# Interface mutations in a minibinder against an Ikedavirus holin

The target is a holin from Ikedavirus, or possibly one domain of it: MKLGIPWPALIPRVITGLWGMWSAATSYAYLHETPSALEATETFLRLPIWEVWAIVTVTLVLGSVSPPFGPAWLQWVGAGLRTVGMAMCAGLLLAWSTEFFTADMARGWVTGKNYLMLSVLAMITAMSVSVNRFDLFAPTTPDMDLEVGGELRS

The starting design is an 89-residue minibinder: MSEKEKLDKDIDELHDSIFDFVGFLFGNPDASLEEDEKELGKFLDKAEEFIESNAGNLKMVLVVISVTAGVTTLFFKVQLMKEDMKARQ

The site is largely helical and hydrophobic. Target Phe44 is surrounded by Ile11, Leu14 and His15 from binder helix 1, and by Met60, Val63, Val64 and Val67 from binder helix 3. Beside it, target Arg46 forms salt bridges with binder Asp8 and Asp12. Helix 3 continues along the target to a second patch, where binder Phe26, Pro29, Met81, Lys82 and Met85 meet target Trp76.

Every structure here is computed, and every binding outcome is inferred from those models without any measurement. Each trial modifies the parent sequence, meaning the best design up to that point. Residues belong to the binder unless identified as the target's.

## 1. V63A

In a word, the prediction for V63A is worse. Val63, in helix 3, sits against target Ala40, Thr41, Phe44 and Glu99, whereas alanine only grazes target Thr41. The hydrogen bond from Lys59 to the backbone of target Thr102 also disappears. Removing valine's methyl branches probably leaves this recess underfilled.

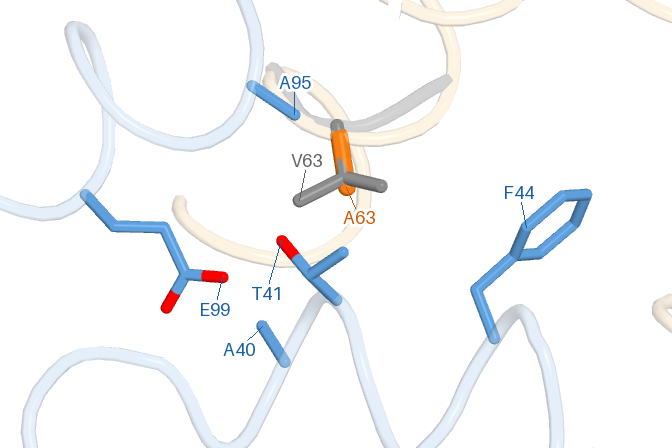
V63A beside target Ala40, Thr41, Phe44 and Glu99, with the old side chain gray, the new one orange and target residues blue. Only one of the repeated predictions is pictured each time, with dashes for its possible hydrogen bonds; only those that persist from model to model count as bonds in the text.

## 2. D12P and F26V

The computed verdict on D12P with F26V is that they destabilize binding. In helix 1, Pro12 gives up the salt bridge to target Arg46. Val26 keeps a backbone hydrogen bond to target Trp76 but loses the aromatic ring's packing against target Trp76, Gly80 and Val84. Proline also tends to disturb helices, so either mutation could be responsible.

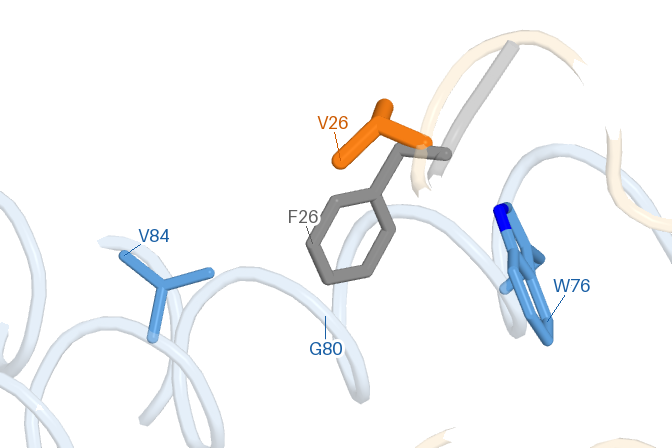
F26V with target Trp76, Gly80 and Val84.

## 3. V63S and K82Y

Within the binder, V63S and K82Y sharply decrease predicted affinity. In the parent sequence, Val63 fills the recess beside target Phe44, and Lys82 lies against target Trp76. The variant cannot be placed reliably on the target, so its contacts are unknown. A small polar serine seems poorly suited to the recess, but this trial cannot separate the mutations.

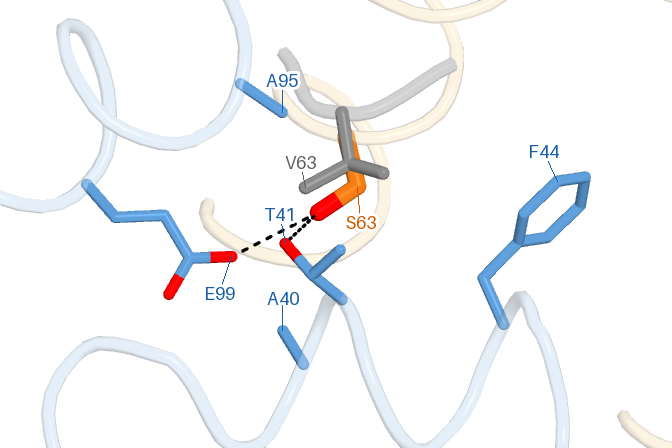
V63S with target Ala40, Thr41, Phe44 and Glu99.

## 4. D12E

Relative to the parent sequence, D12E makes the modelled interaction neither clearly stronger nor weaker, and it is not kept. Glutamate preserves the charge, yet the salt bridge to target Arg46 fades to a marginal contact, while His15 gains packing against that arginine. This salt bridge appears dispensable, perhaps because Asp8 also pairs with the arginine.

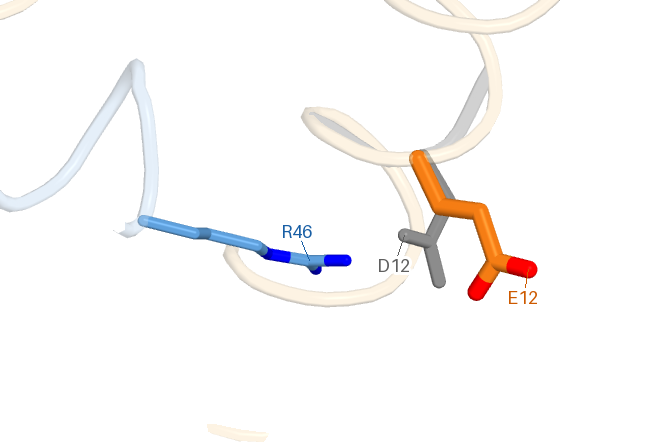
D12E with target Arg46.

## 5. H15I and S66Q

The predicted result of H15I with S66Q is, in short, far worse. His15 normally touches target Phe44 and Leu45, and Ser66 touches target Leu94 and Ala95, each also forming a hydrogen bond to the target backbone. No dependable bound arrangement emerges for the variant. Isoleucine cannot make a side-chain hydrogen bond and glutamine may be too long for serine's space, though neither explanation is tested alone.

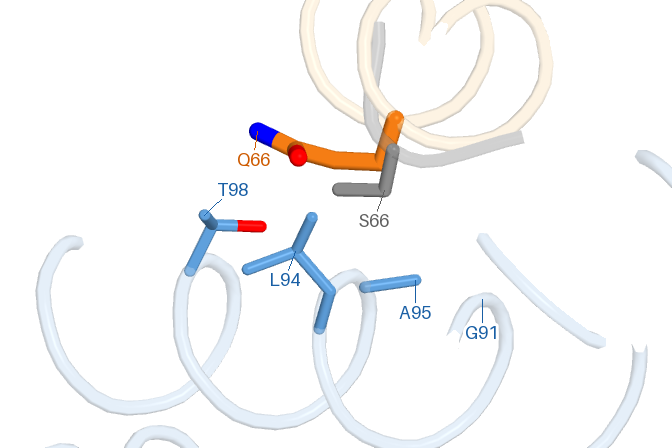
S66Q with target Gly91, Leu94, Ala95 and Thr98.

## 6. L74R and K77R

The variant carrying L74R and K77R is computed to be strongly destabilized in its binding. Arg74 retains leucine's contacts with target Val84 and Ala87 but loses target Thr83. Arg77 keeps lysine's contacts with target Thr83 and Ala126, and adds packing and hydrogen bonds to target Met127 and Ser130. Elsewhere, Phe26 stops packing against target Trp76.

The added hydrogen bonds do not secure a better result. One possible reason is the cost of placing a charge at position 74, against a mostly nonpolar surface.

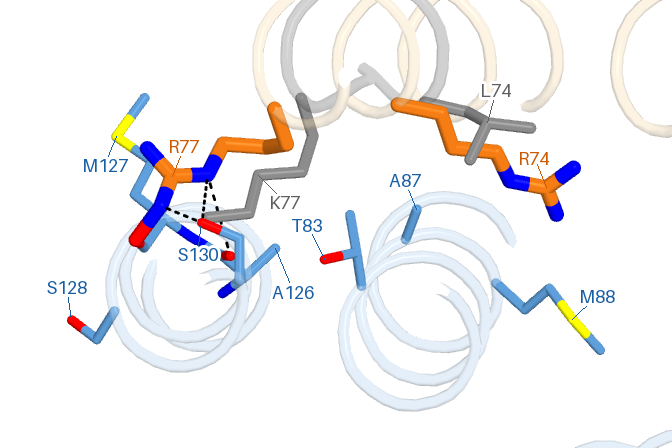
L74R and K77R with target Thr83, Ala87, Ala126, Met127 and Ser130.

## 7. F26K

The F26K mutation decreases the binder's expected affinity. Phe26 covers target Trp76, Gly80 and Val84, while lysine finds no lasting contact. Leu74 also loses target Ala87, and Met81 loses target Gly80. A broad ring probably suits the shallow surface over this glycine better than a flexible, charged chain does, consistent with the packing lost by Val26 in trial 2.

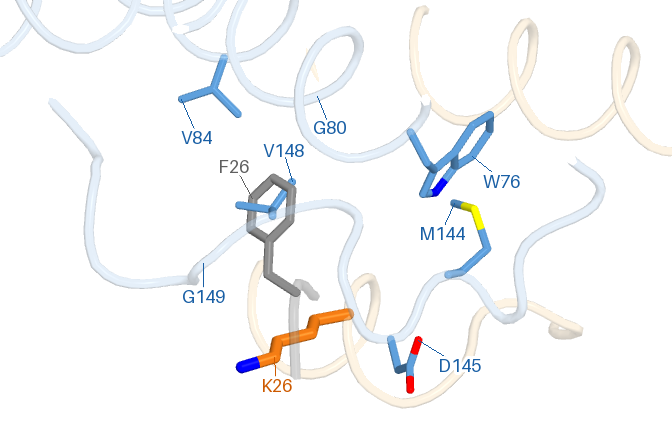
F26K with target residues including Trp76, Gly80 and Val84.

## 8. M60E and D84K

Compared with the parent sequence, M60E and D84K weaken the predicted interaction. Met60 spans target Ala40, Thr43 and Phe44, but glutamate reaches only the alanine. Farther along helix 3, Lys84 trades aspartate's contact with target Val131 for glancing contacts with target Ser130 and Asn132. Reduced nonpolar cover on target Phe44 is a plausible cause, although the charge reversal may contribute.

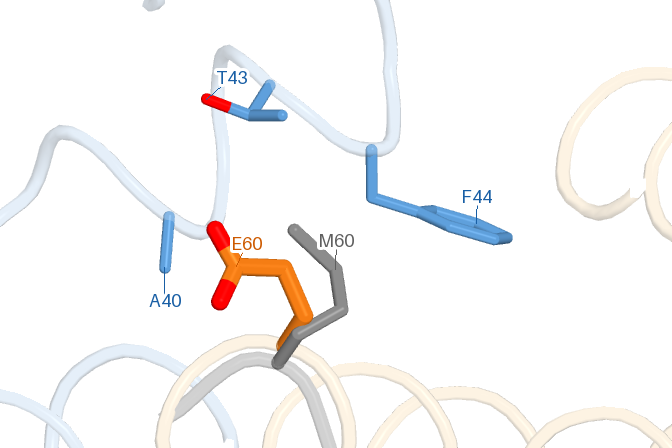
M60E with target Ala40, Thr43 and Phe44.

## 9. L14K and P29R

Summed up briefly, L14K with P29R is predicted to be much worse. Leu14 ordinarily rests on target Phe44, and Pro29, in the loop after helix 1, rests on target Trp76. The variant's placement is too uncertain to assign contacts. Both mutations put a positive charge where a nonpolar side chain meets a ring, so either patch could be disrupted.

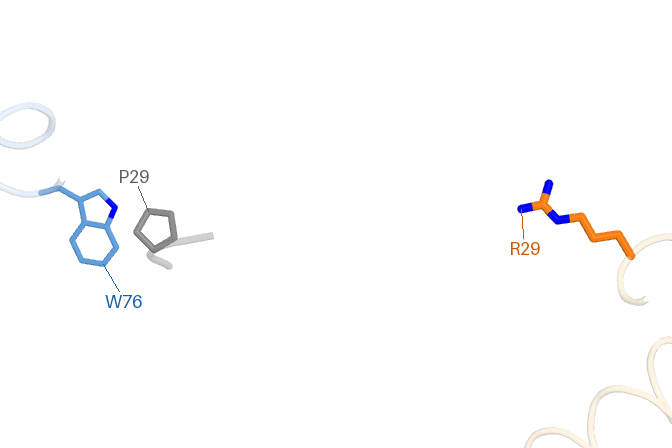
P29R beside target Trp76, with the variant overlaid on the parent's pose.

## 10. I11V

The computed verdict on I11V is roughly neutral for binding, and the parent sequence stands. The shorter side chain loses target Thr43 but still meets target Phe44 and Arg46, while Phe26 loses its backbone hydrogen bond to target Trp76. Valine shares isoleucine's branching near the backbone, which may preserve the packing that matters most.

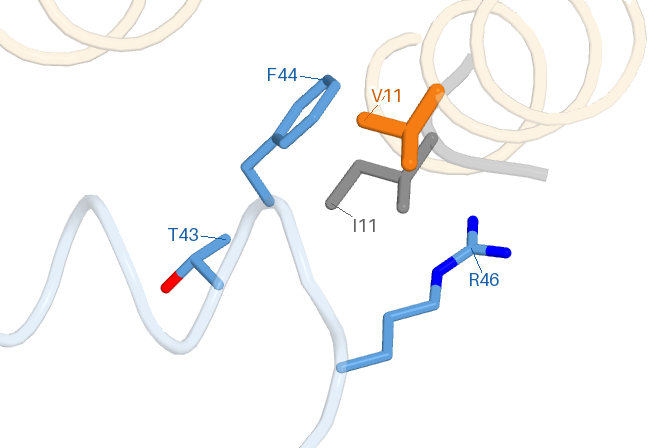
I11V with target Thr43, Phe44 and Arg46.

## 11. V63S

On its own, V63S greatly decreases the binder's predicted affinity. With valine gone from the recess by target Ala40, Thr41 and Phe44, the model again gives no trustworthy complex. Serine is therefore enough to produce a setback like that of trial 3, which leaves the effect of K82Y unknown. Since alanine does less harm, burying a hydroxyl probably adds a penalty beyond the lost volume.

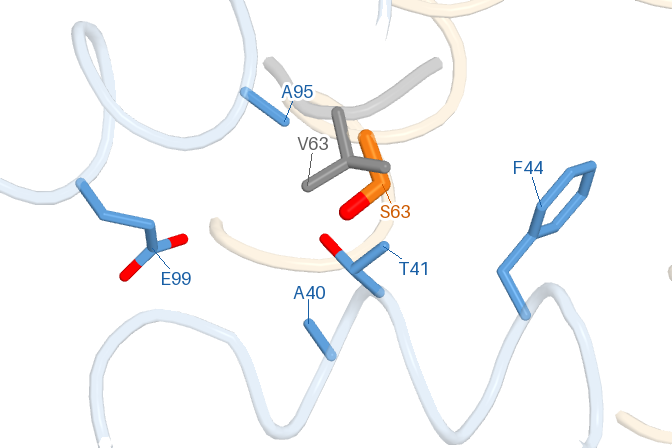
V63S among target Ala40, Thr41, Phe44, Ala95 and Glu99.

## 12. I11L and L62V

Relative to the parent sequence, I11L and L62V make the modelled interaction much weaker. Leu11 keeps target Phe44 and Arg46 and loses target Thr43, just as the tolerated Val11 does. Val62, like leucine, touches target Thr98.

These local contacts do not explain so large a decline. However, Lys59 separates from target Thr102 and Ser66 loses its hydrogen bond to target Ala95, suggesting that one or both mutations alter how helix 3 sits.

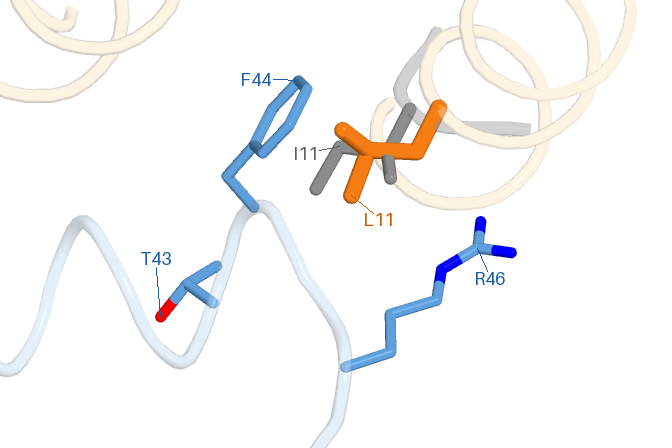
I11L with target Thr43, Phe44 and Arg46.

## 13. F24Y and V67I

In a word, F24Y with V67I is predicted to be better, and both enter the parent sequence. Position 24, in helix 1, has no persistent target contact with either side chain. Position 67, in helix 3, touches target Phe44 before and after. The larger isoleucine may fill the space beside that ring more fully, but an indirect benefit from tyrosine cannot be excluded.

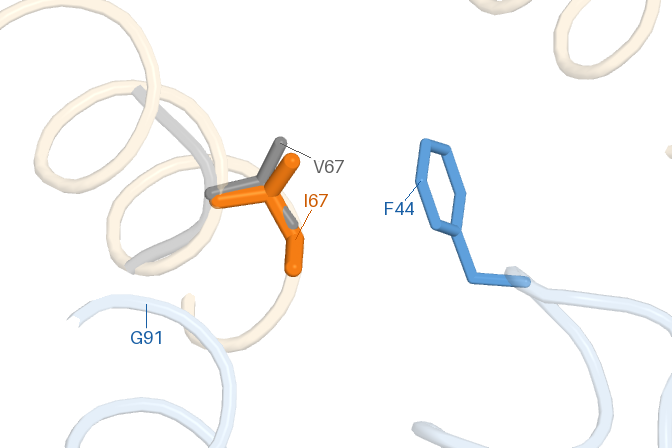
V67I with target Phe44 and Gly91.

## 14. L80R

The L80R variant is computed to be about neutral for binding and is not carried forward. Leu80, in helix 3, touches target Met127 in the current parent sequence, while arginine lies against target Ser130 and Val131. The new contacts may offset the lost one, since arginine's long chain can also provide packing.

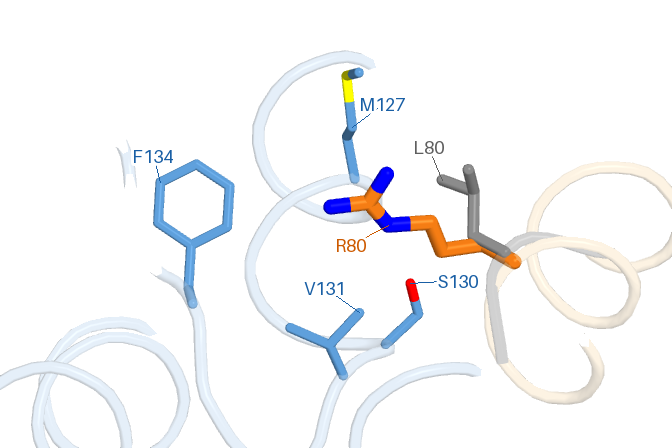
L80R with target Met127, Ser130, Val131 and Phe134.

## 15. L14I and K77M

Together, L14I and K77M increase the binder's expected affinity, and both are kept. Ile14 maintains leucine's contact with target Phe44. Met77 preserves packing against target Thr83, Ala126 and Met127, but drops the hydrogen bond that the parent's Lys77 makes to the backbone of target Met123. Arg88 also comes close to target Arg133, a potentially repulsive pairing.

Removing a charge from fairly nonpolar surroundings may outweigh those costs, or isoleucine may fit better at position 14.

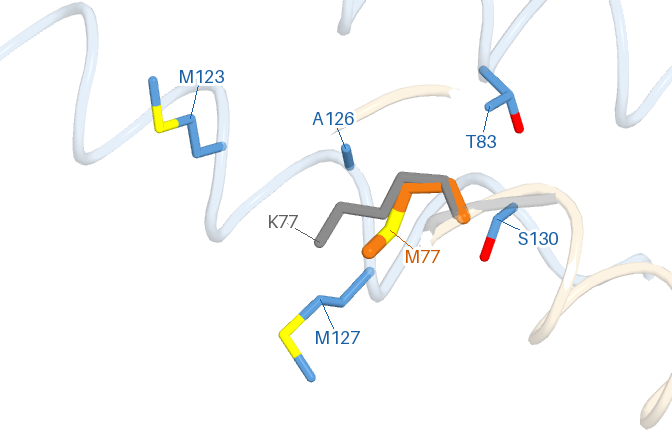
K77M with target Thr83, Met123, Ala126, Met127 and Ser130.

## 16. I11D and D84V

Against the parent sequence, I11D and D84V make the predicted interaction far weaker. Ile11 otherwise contacts target Thr43, Phe44 and Arg46, while Asp84 touches target Val131 and hydrogen-bonds to the backbone of target Asn132. The variant has no well-defined position on the target. A carboxylate beside target Phe44 is likely to be costly, but valine's inability to make aspartate's hydrogen bond could also matter.

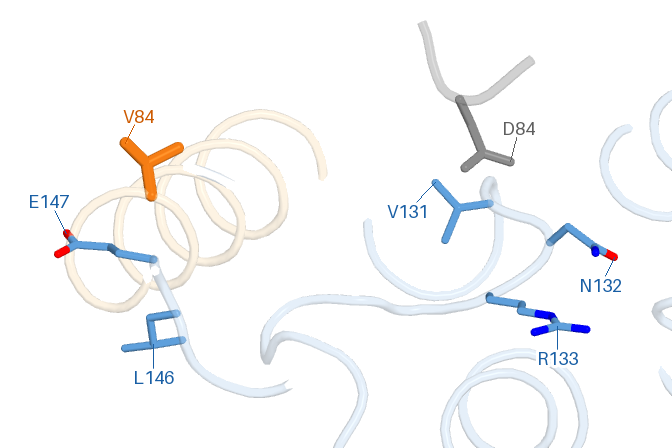
D84V near target Val131, Asn132 and Arg133, with the variant overlaid on the parent's pose.

## 17. M77G

Put simply, the prediction for M77G is better, and glycine joins the parent sequence. Methionine's packing against target Thr83, Ala126 and Met127 gives way to faint contacts with target Thr83, Met127 and Ser130. Nearby, Thr73 gains target Ala87 and Phe76 gains target Met127. Leu74 loses target Ala87, and Phe26 loses its backbone hydrogen bond to target Trp76.

Glycine usually destabilizes a helix, but removing this side chain may let its neighbors settle against the target. That reading fits the poor result with bulky Arg77, although that variant also carries L74R.

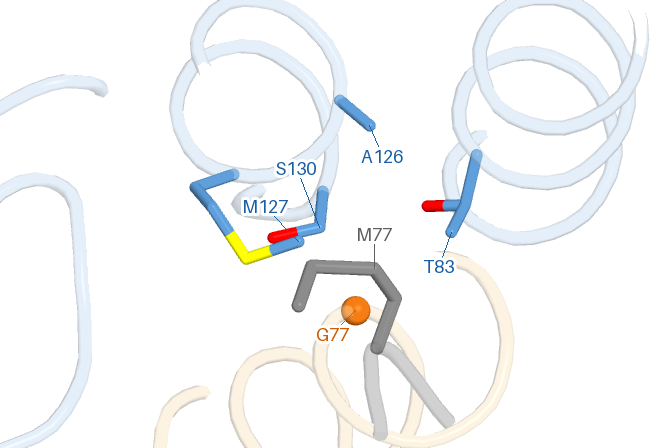
M77G with target Thr83, Ala126, Met127 and Ser130.

## 18. H15F

The computed verdict on H15F is essentially neutral for binding, so histidine stays. Phenylalanine loses the hydrogen bond to the backbone of target Phe44, keeps the packing against that residue and adds contact with target Leu45. The extra nonpolar contact may compensate for the missing bond.

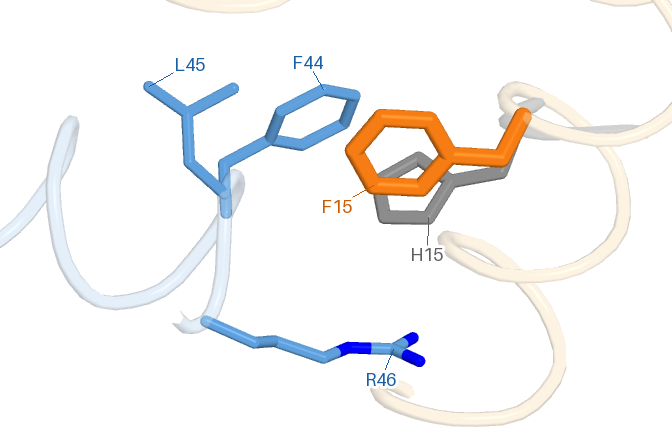
H15F with target Phe44, Leu45 and Arg46.

## The final design

The best design comes from trial 17. It differs from the start by L14I, F24Y, V67I and K77G, is predicted to be far better, and has a confidently modelled interface.

Its sequence is: MSEKEKLDKDIDEIHDSIFDFVGYLFGNPDASLEEDEKELGKFLDKAEEFIESNAGNLKMVLVVISITAGVTTLFFGVQLMKEDMKARQ

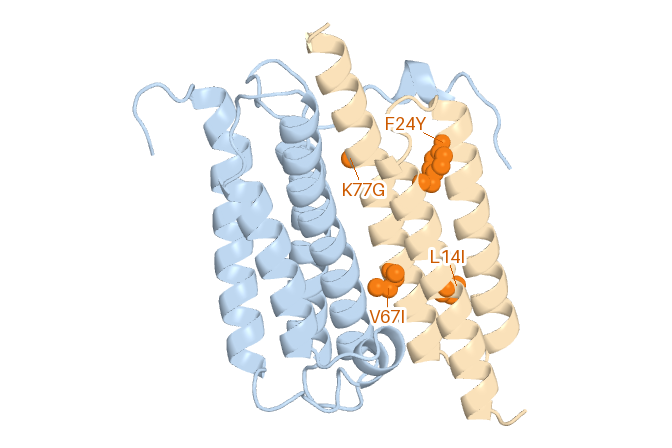
The final complex, with the target pale blue, the binder pale orange and side chains that differ from the start shown as orange spheres.

## What this target wants from a binder

The predictions favor a close-fitting nonpolar enclosure around target Phe44, supplied by Ile11, Ile14, Met60, Val63, Val64 and Ile67. Val63 has the clearest support, since alanine is worse and serine much worse. Position 11 accepts valine, and position 15 accepts histidine or phenylalanine. Charges at positions 11, 14 and 60 are best avoided, although each is tested only alongside another mutation. Even conservative changes can be costly, as I11L with L62V shows.

Around target Trp76, Gly80 and Val84, the models favor a broad hydrophobic side chain such as Phe26, accompanied by Pro29, Leu74 and Met81. Lysine at position 26 is disfavored, as are the paired variants with arginine at 29 or 74.

Between these patches, the preferred design keeps the small Ser66, hydrogen-bonded to target Ala95, and has glycine in place of a long side chain at position 77. It also retains Asp8 and Asp12 beside target Arg46, and Asp84 beside target Asn132. Glutamate at 12 and arginine at 80 are tolerated without benefit. Overall, the predictions favor nonpolar side chains sized to the available space over simply adding contacts or hydrogen bonds.